# Nanobody mutations against bacterial GMP synthase

The target, bacterial GMP synthase (possibly a single domain of it): MRIGILQCDHVRTELQPKFGDYPQMFATMIHNQNPQHDLLNFAACDSELPDQTDLCEAYILTGSASSVYEDLQWIRDLESFVRSLHQQLIPTVGICFGHQLLAKALGGETMKSPKGWGVGIANHRVVANQDWMVPQVNEAKVLVSHQDQVTKLPAQARRILESEFCPNAMFQLGEHIIGCQGHPEFVPEYSHALMEMRKGRMPENVRQAGIDSLTKNTELGPLPLWIENFLKSHQKS

The starting binder, a 115-residue nanobody: QVQLQESGGGLVQAGGSLRLSCAVSGITVSTAVLYWYRQAPGKQRELVAIIFIGGQPNYADSAKGRFTISRDNTKNTVYLQMDNLKPEDTAVYYCNALGGTRQYWGQGTQVTVSS

This is the structural model for those sequences.
């Protein structure tokens, strides 16, 4: 399957030598599950979008330090592109910022959460099962890093993952759109590096709790495989 | 300015071995995802092997157990060790790098496996 990565930010320059930029993180997640996918990167945050929506068979939106409600031209252009993807029923996956942008662009709401930062490993309850969610689990642990949350899902969207901290942690709209607040493309070492760089930018007890959540060899949930199954279910054989 | 140059192809008997090299300039292999692809006459280009930034590999089913991808960060070079070669491995082999926000292709090297 040809998959377009819509890159919504750059990994900090200081971290790129060890972890790469978002294209490398997403390529690692996707190609570890299925090396046959053909990936094209578009730096949406640098005003680069595909000329046509059908250039790729599916799209994945990355995270960003930006907020979807900022008045930036590249965000407005990306919202318009996403609405066109939805209109054409093109499979679309949104991660973190991308999850929030999909929700906002398609009739939901996103805002800065009064609950503050979600960081480290977060546990979520599965509240709806879809055919692509194999293996089935009752709970899923995911690396998270966000201040904003989707507060209202698009009409007819289904909640998939929830927690007390983040009620709309994952959703599906129609057969062709999924959004996830967590980061299946992160590795624990990257999450640790981010929390170290953000010393003083969040309450210290929150930051330390996030770091402490990484001290065990915790088995993260099957989100990379779920995303592969979702994409594969839209591939014509 | 990014250039990928494959070498090490040639003619080899079935059951033999070859090591392909991809010399990379303009980007650093340790910060990129590197791929080997191949294209046989009349067929679509297909993936052979991947090496991720952390050094972990992945392989197409046709390559598992016979081919090994590796890299040398000091020489900025990626390798494909191909063992127990079969006539169906005959193809042009291409190196590809995902560096920064872009993908880059080499020109390819011919591998021919005779029975």
């Amino acid at each position: 399957m040809r998959i377009g990565i819509l890159q919504c930010d750059h990994v900090r320059t200081e971290l790129q030598p060890k972890f790469g930029d978002y294209p490398q993180m997403f390529a690692t997640m996707i190609h570890n599950q299925n090396p046959q996918h053909d990936l094209l990167n578009f730096a949406a945050c640098d005003s680069e979008l595909p000329d046509q929506t059908d250039l790729c068979e599916a799209y994945i939106l990355t995270g960003s330090a930006s907020s979807v409600y900022e008045d930036l031209q590249w965000i407005r252009d990306l919202e318009s592109f996403v609405r066109s993807l939805h209109q054409q029923l093109i499979p679309t996956v949104g991660i973190c910022f991308g999850h929030q942008l999909l929700a906002k662009a398609l009739g939901g709401e996103t805002m800065k959460s009064p609950k503050g930062w979600g960081v480290g490993i977060a546990n979520h309850r599965v509240v709806a099962n879809q055919d692509w969610m194999v293996p089935q689990v009752n709970e899923a642990k995911v690396l998270v890093s966000h201040q904003d949350q989707v507060t209202k899902l698009p009409a007819q969207a289904r909640r998939i993952l929830e927690s007390e901290f983040c009620p709309n942690a994952m959703f599906q709209l129609g057969e062709h759109i999924i959004g996830c607040q967590g980061h299946p493309e992160f590795v624990p070492e990257y999450s640790h590096a981010l929390m170290e760089m953000r010393k003083g930018r969040m309450p210290e007890n929150v930051r330390q709790a996030g770091i402490d959540s990484l001290t065990k060899n915790t088995e993260l949930g099957p989100l990379p495989l779920w995303i592969e199954n979702f994409l594969k279910s839209h591939q014509k054989s | 300015q990014v250039q990928l140059q494959e070498s090490g192809g040639g003619l080899v008997q079935a059951g033999g071995s070859l090591r392909l090299s991809c010399a990379v300039s303009g980007i650093t292999v340790s910060t990129a995802v590197l791929y080997w692809y191949r294209q046989a006459p009349g067929k679509q280009r297909e993936l052979v092997a991947i090496i991720f930034i952390g050094g972990q590999p992945n392989y197409a089913d046709s390559a598992k157990g016979r081919f090994t991808i590796s890299r040398d960060n000091t020489k900025n070079t990626v390798y494909l060790q191909m063992d127990n070669l079969k006539p169906e491995d005959t193809a042009v082999y291409y190196c590809n790098a995902l560096g920064g926000t872009r993908q880059y292709w080499g020109q390819g090297t011919q591998v021919t496996v005779s029975s």

Residues are numbered sequentially along each chain, not by an antibody scheme. All structures and effects on binding were computed, not measured.

The site centred on a helical stretch of the target carrying Pro23, Gln24, Ala27, Thr28, His31 and Asn32. Pro17 and the loop residue Pro35 flanked it, and Gln7, Leu39 and Asn41 lay on nearby strands. In the starting model, the binder's CDR1 reached Pro17, Gln24 and His31. CDR2 ran from Gln24 to Pro35, while CDR3 met Pro23, Gln24 and Asn41. Each mutant was compared with the incumbent, the best design up to that point.

## F52H/G99A

In silico, the F52H/G99A mutant's affinity declined relative to the starting design. In CDR2, Phe52 had rested against the target's Thr28, His31 and Asn32. The smaller, polar histidine kept only Thr28, adding a hydrogen bond to it. In CDR3, residue 99 grazed the target's Gln24 as either glycine or alanine. The binder's Tyr35 and Asn58 also lost their hydrogen bonds to the target's His31. That loosening may explain the decline, but neither mutation could be blamed alone.

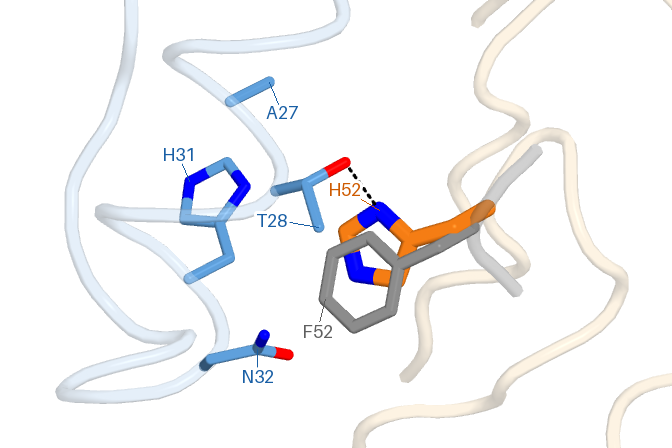
F52H near the target's Thr28, His31 and Asn32, with the old side chain gray, the new one orange and target residues blue. Each close-up shows one of several predicted models, with close polar atoms joined by dashes; the discussion ignores those that don't recur across predictions.

## F52H/T101Q

Binding-wise, F52H/T101Q was predicted to be severely impaired. Thr101 in CDR3 had hydrogen-bonded through its backbone to the target's Asn41. The mutant had no reliable docked structure, so its contacts could not be read. The longer glutamine may have fitted poorly beside the strand, though its effect was inseparable from that of His52.

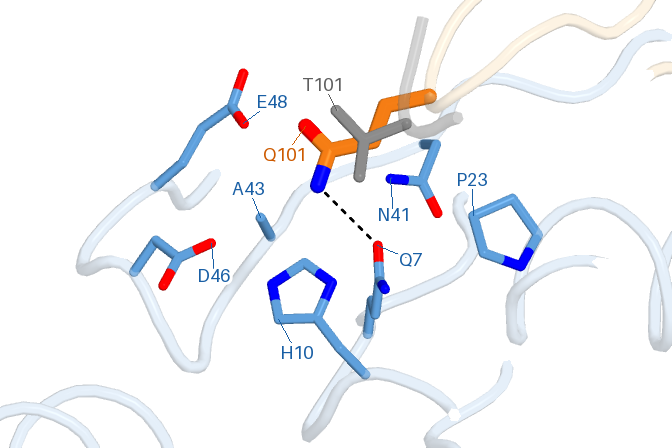
T101Q with the target's Gln7, His10, Pro23 and Asn41.

## T31S/A32Y

With T31S/A32Y introduced, the computed verdict was a large loss of binding. In CDR1, Thr31 had leaned on the target's Pro17, and Ala32 had just brushed Gln24. The mutant could not be placed with confidence. Losing threonine's methyl group or making room for a tyrosine could each have been costly.

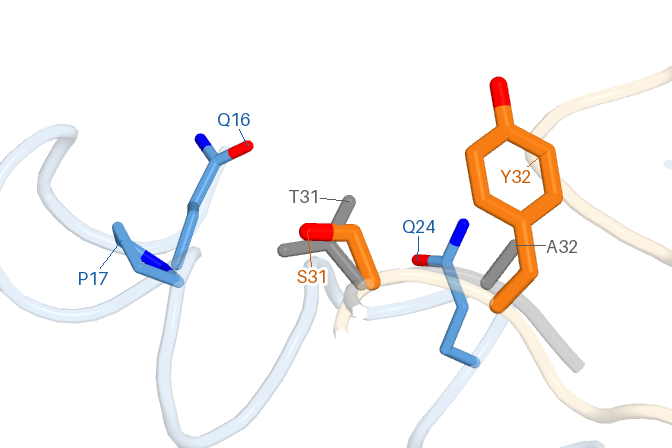
T31S/A32Y with the target's Gln16, Pro17 and Gln24.

## T101S

The modelled affinity of T101S was on par with the incumbent's. Serine kept the backbone hydrogen bond to the target's Asn41 and added a hydrogen bond to Gln7. A small hydroxyl side chain seemed to suit this polar spot, but the extra bond brought no clear gain, and the starting design stayed.

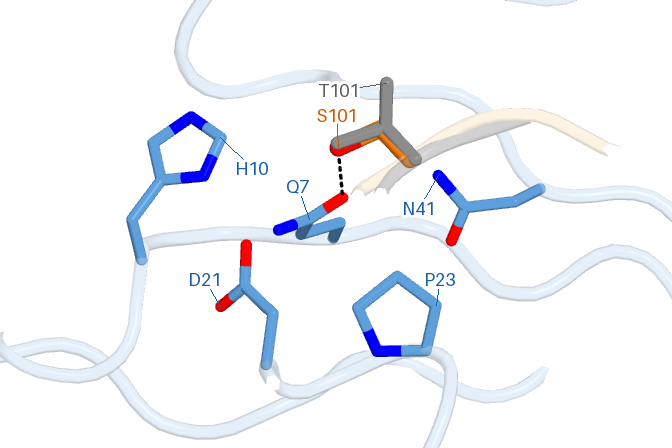
T101S with the target's Gln7 and Asn41.

## V33I/T101S

Predicted binding improved with V33I/T101S. In CDR1, Val33 had contacted the target's Gln24, and isoleucine, one carbon larger, also reached Ala27. Ser101 again bonded to the target's Gln7, though without the backbone bond to Asn41. Since T101S alone had been neutral, the gain probably came from Ile33 filling more space against the helix. This mutant became the incumbent, carrying both mutations forward.

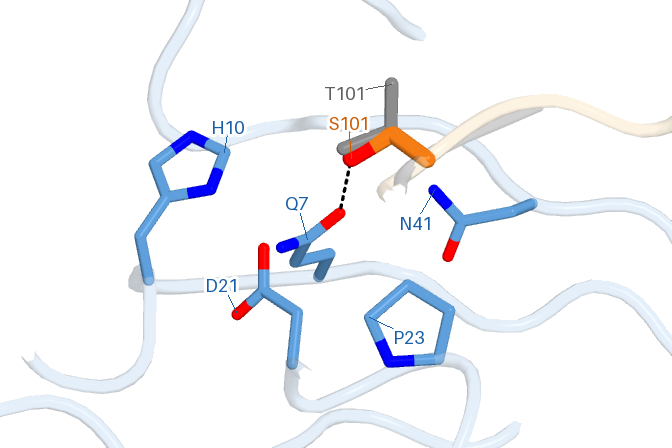
T101S, from the V33I/T101S mutant, with the target's Gln7 and Asn41.

## I33N/I53G

For I33N/I53G, the forecast was a severe impairment. Both binder isoleucines had lain against the target's Gln24, with Ile33 also touching Ala27. No dependable binding mode emerged once one became polar and the other lost its side chain. Stripping nonpolar cover from the helix was a likely cause, although the two losses were not separated.

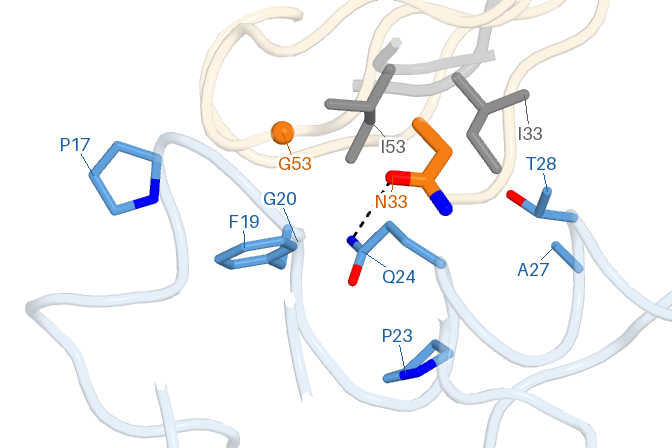
I33N/I53G with the target's Gln24, Ala27 and Thr28.

## F52N/S101Y

In silico, the affinity of F52N/S101Y fell far below the incumbent's. Asparagine removed the ring that had covered the target's Thr28, His31 and Asn32. Tyrosine put a bulky ring where serine had bonded to the target's Gln7. The placement of the mutant was too uncertain to show which change mattered.

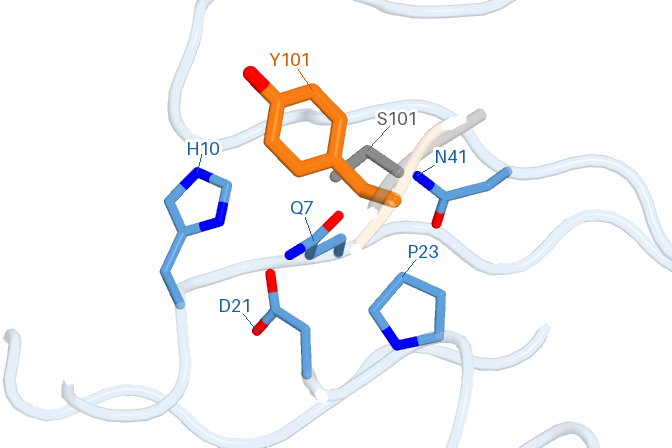
S101Y with the target's Gln7, His10 and Asn41.

## F52L

Binding-wise, F52L was expected to be much weaker. Leucine kept the position hydrophobic, yet no trustworthy complex was obtained. This single mutation suggested that hydrophobicity was not enough over the target's Thr28, His31 and Asn32, and that the flat shape of a ring mattered.

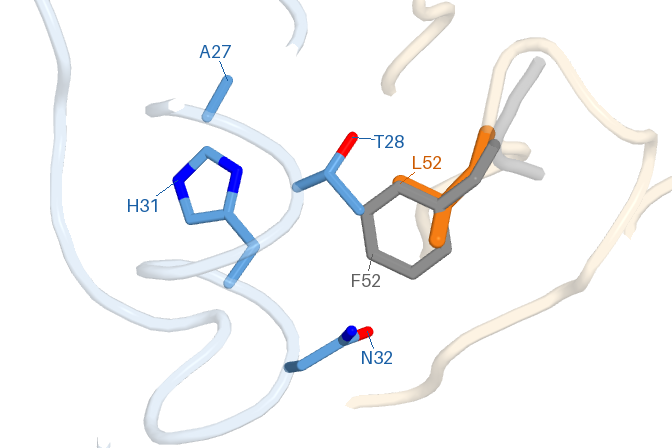
F52L with the target's Thr28, His31 and Asn32.

## T31D

When T31D was introduced, the predicted verdict was a steep drop in binding. Threonine had packed against the target's Pro17, whereas aspartate only skimmed it. A charged, strongly hydrated carboxylate is a poor partner for proline's nonpolar ring, which plausibly explained the loss.

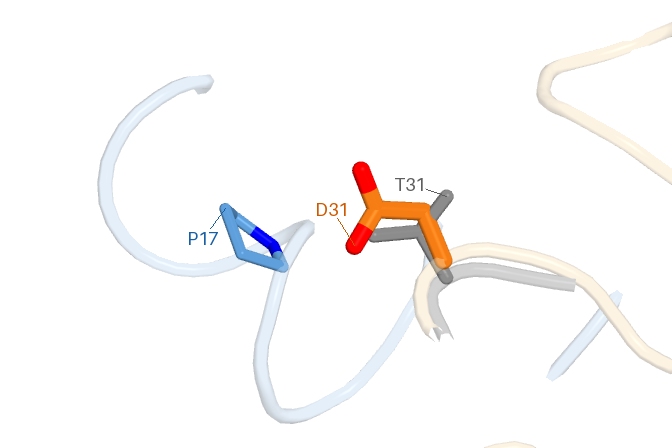
T31D with the target's Pro17.

## F52H

The computed affinity of F52H on its own improved over the incumbent's. Histidine again gave up phenylalanine's contacts with the target's His31 and Asn32, while packing against Thr28 and hydrogen-bonding to it. The binder's Asn58 lost its bond to the His31 backbone, but this time Tyr35 kept its bond to that residue.

Histidine offers both a flat ring and polar nitrogens, a plausible match for threonine's methyl and hydroxyl groups. The earlier F52H mutants had carried a second mutation and lacked V33I/T101S, and either difference could explain their poorer showing. His52 joined the incumbent.

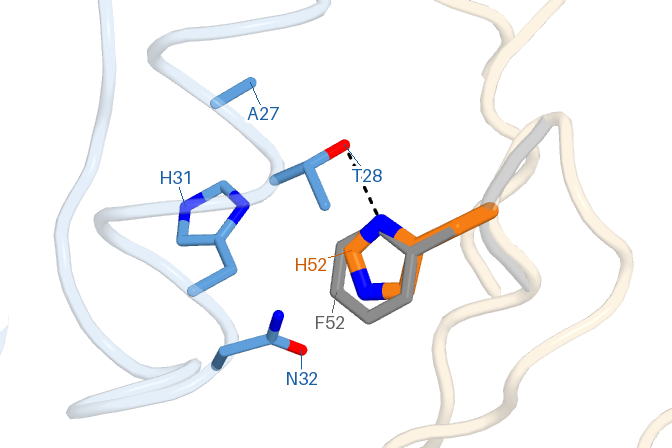
F52H with the target's Thr28, His31 and Asn32.

## A32S/Q103N

Modelled binding was heavily impaired in A32S/Q103N. Ser32 lost alanine's faint contact with the target's Gln24, and residue 103 in CDR3 stayed at the fringe of the target's Leu39. Elsewhere, the binder's Thr31 lost a backbone hydrogen bond to Gln24 that it had made in the incumbent. Leu98 regained its packing on the target's Pro23, and Gly100 its backbone bond to Gln24. These modest shifts did not explain so large a fall.

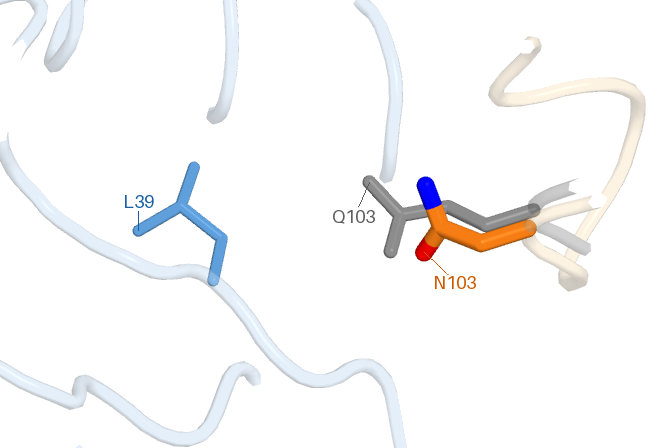
Q103N with the target's Leu39.

## G99F/R102K

With G99F/R102K, the predicted verdict was an improvement. Both positions lay in CDR3. Phe99 only grazed the target's Gln24, as glycine had, and neither arginine nor lysine at 102 made a stable contact. The binder's Thr31, Leu98 and Gly100 shifted their contacts just as in A32S/Q103N, so those shifts could not by themselves explain the gain. An effect on loop shape was possible, but neither mutation was tested alone. Both were carried into the new incumbent.

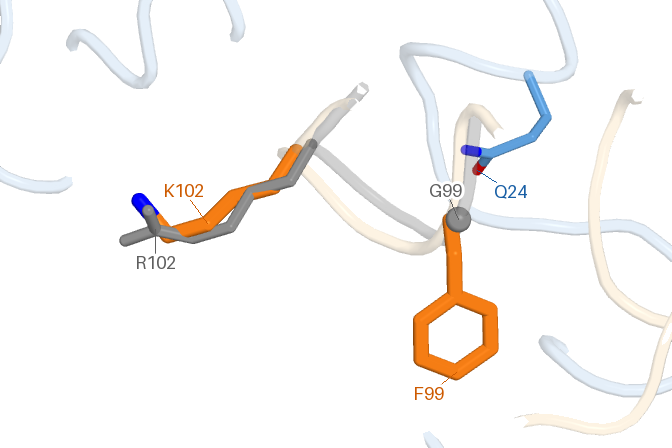
G99F/R102K with the target's Gln24.

## Y35W

In silico, Y35W lost much of the incumbent's affinity. Tyr35 in CDR1 had both packed against the target's His31 and hydrogen-bonded to it. Tryptophan is larger and lacks the hydroxyl, and the mutant found no convincing pose. The position appeared to depend on tyrosine's particular size and bonding geometry.

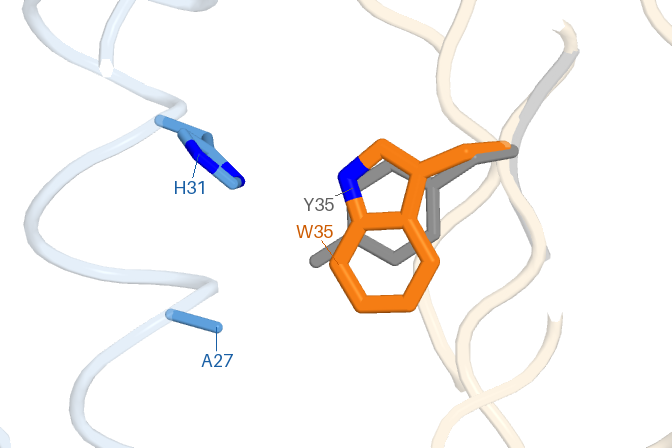
Y35W, laid onto the earlier design's pose, with the target's Ala27 and His31.

## I33V/Y59P

Binding-wise, I33V/Y59P was predicted to be far weaker. Valine still contacted the target's Gln24, by then Ile33's only packing partner. In CDR2, Pro59 lost tyrosine's marginal contact with the target's Pro35. The contacts said little about the size of the drop. Proline may have distorted the binder's backbone, and the return to valine may have contributed.

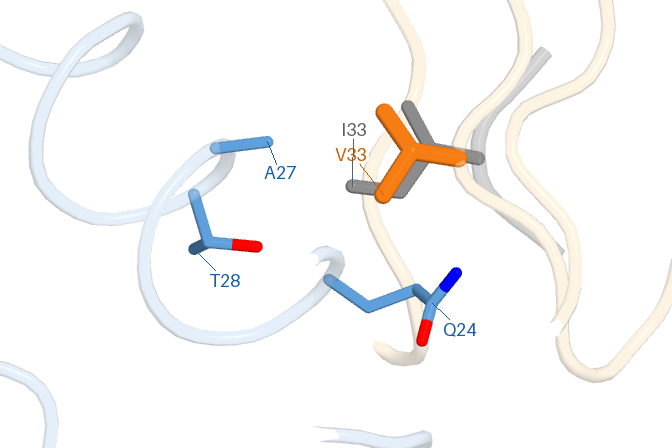
I33V with the target's Gln24, Ala27 and Thr28.

## The best design

The best design combined V33I, F52H, G99F, T101S and R102K. It was predicted to bind far better than the starting nanobody, with a confidently modelled interface.

Its sequence: QVQLQESGGGLVQAGGSLRLSCAVSGITVSTAILYWYRQAPGKQRELVAIIHIGGQPNYADSAKGRFTISRDNTKNTVYLQMDNLKPEDTAVYYCNALFGSKQYWGQGTQVTVSS

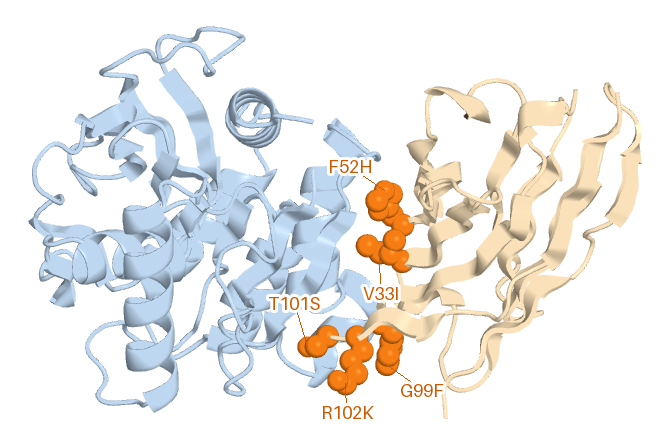
The final complex, with the target pale blue, the binder pale orange and side chains that differ from the start as orange spheres.

## What this target wants

The predictions favored nonpolar cover around the target's Gln24, supplied by the binder's Ile33, Ile53 and Leu98, along with backbone hydrogen bonds from Leu98 and Gly100. Further along the helix, they favored a ring at binder position 52, best a histidine bonded to Thr28, and Tyr35 against the target's His31. The binder's Leu47 and Ile50 covered Pro35 but were never varied. At the edges, the models preferred Thr31 against the target's Pro17 and a small hydroxyl residue at 101 near Gln7 and Asn41. Phe99 and Lys102 were favored as a pair, for reasons that remained unclear.

The clearest predicted liabilities were Asp31, Trp35 and Leu52, each tested alone. Larger residues at 101, replacements for Ala32, loss of the isoleucines at 33 and 53, and Pro59 also accompanied large predicted losses, but only in double mutants, so those warnings were less certain.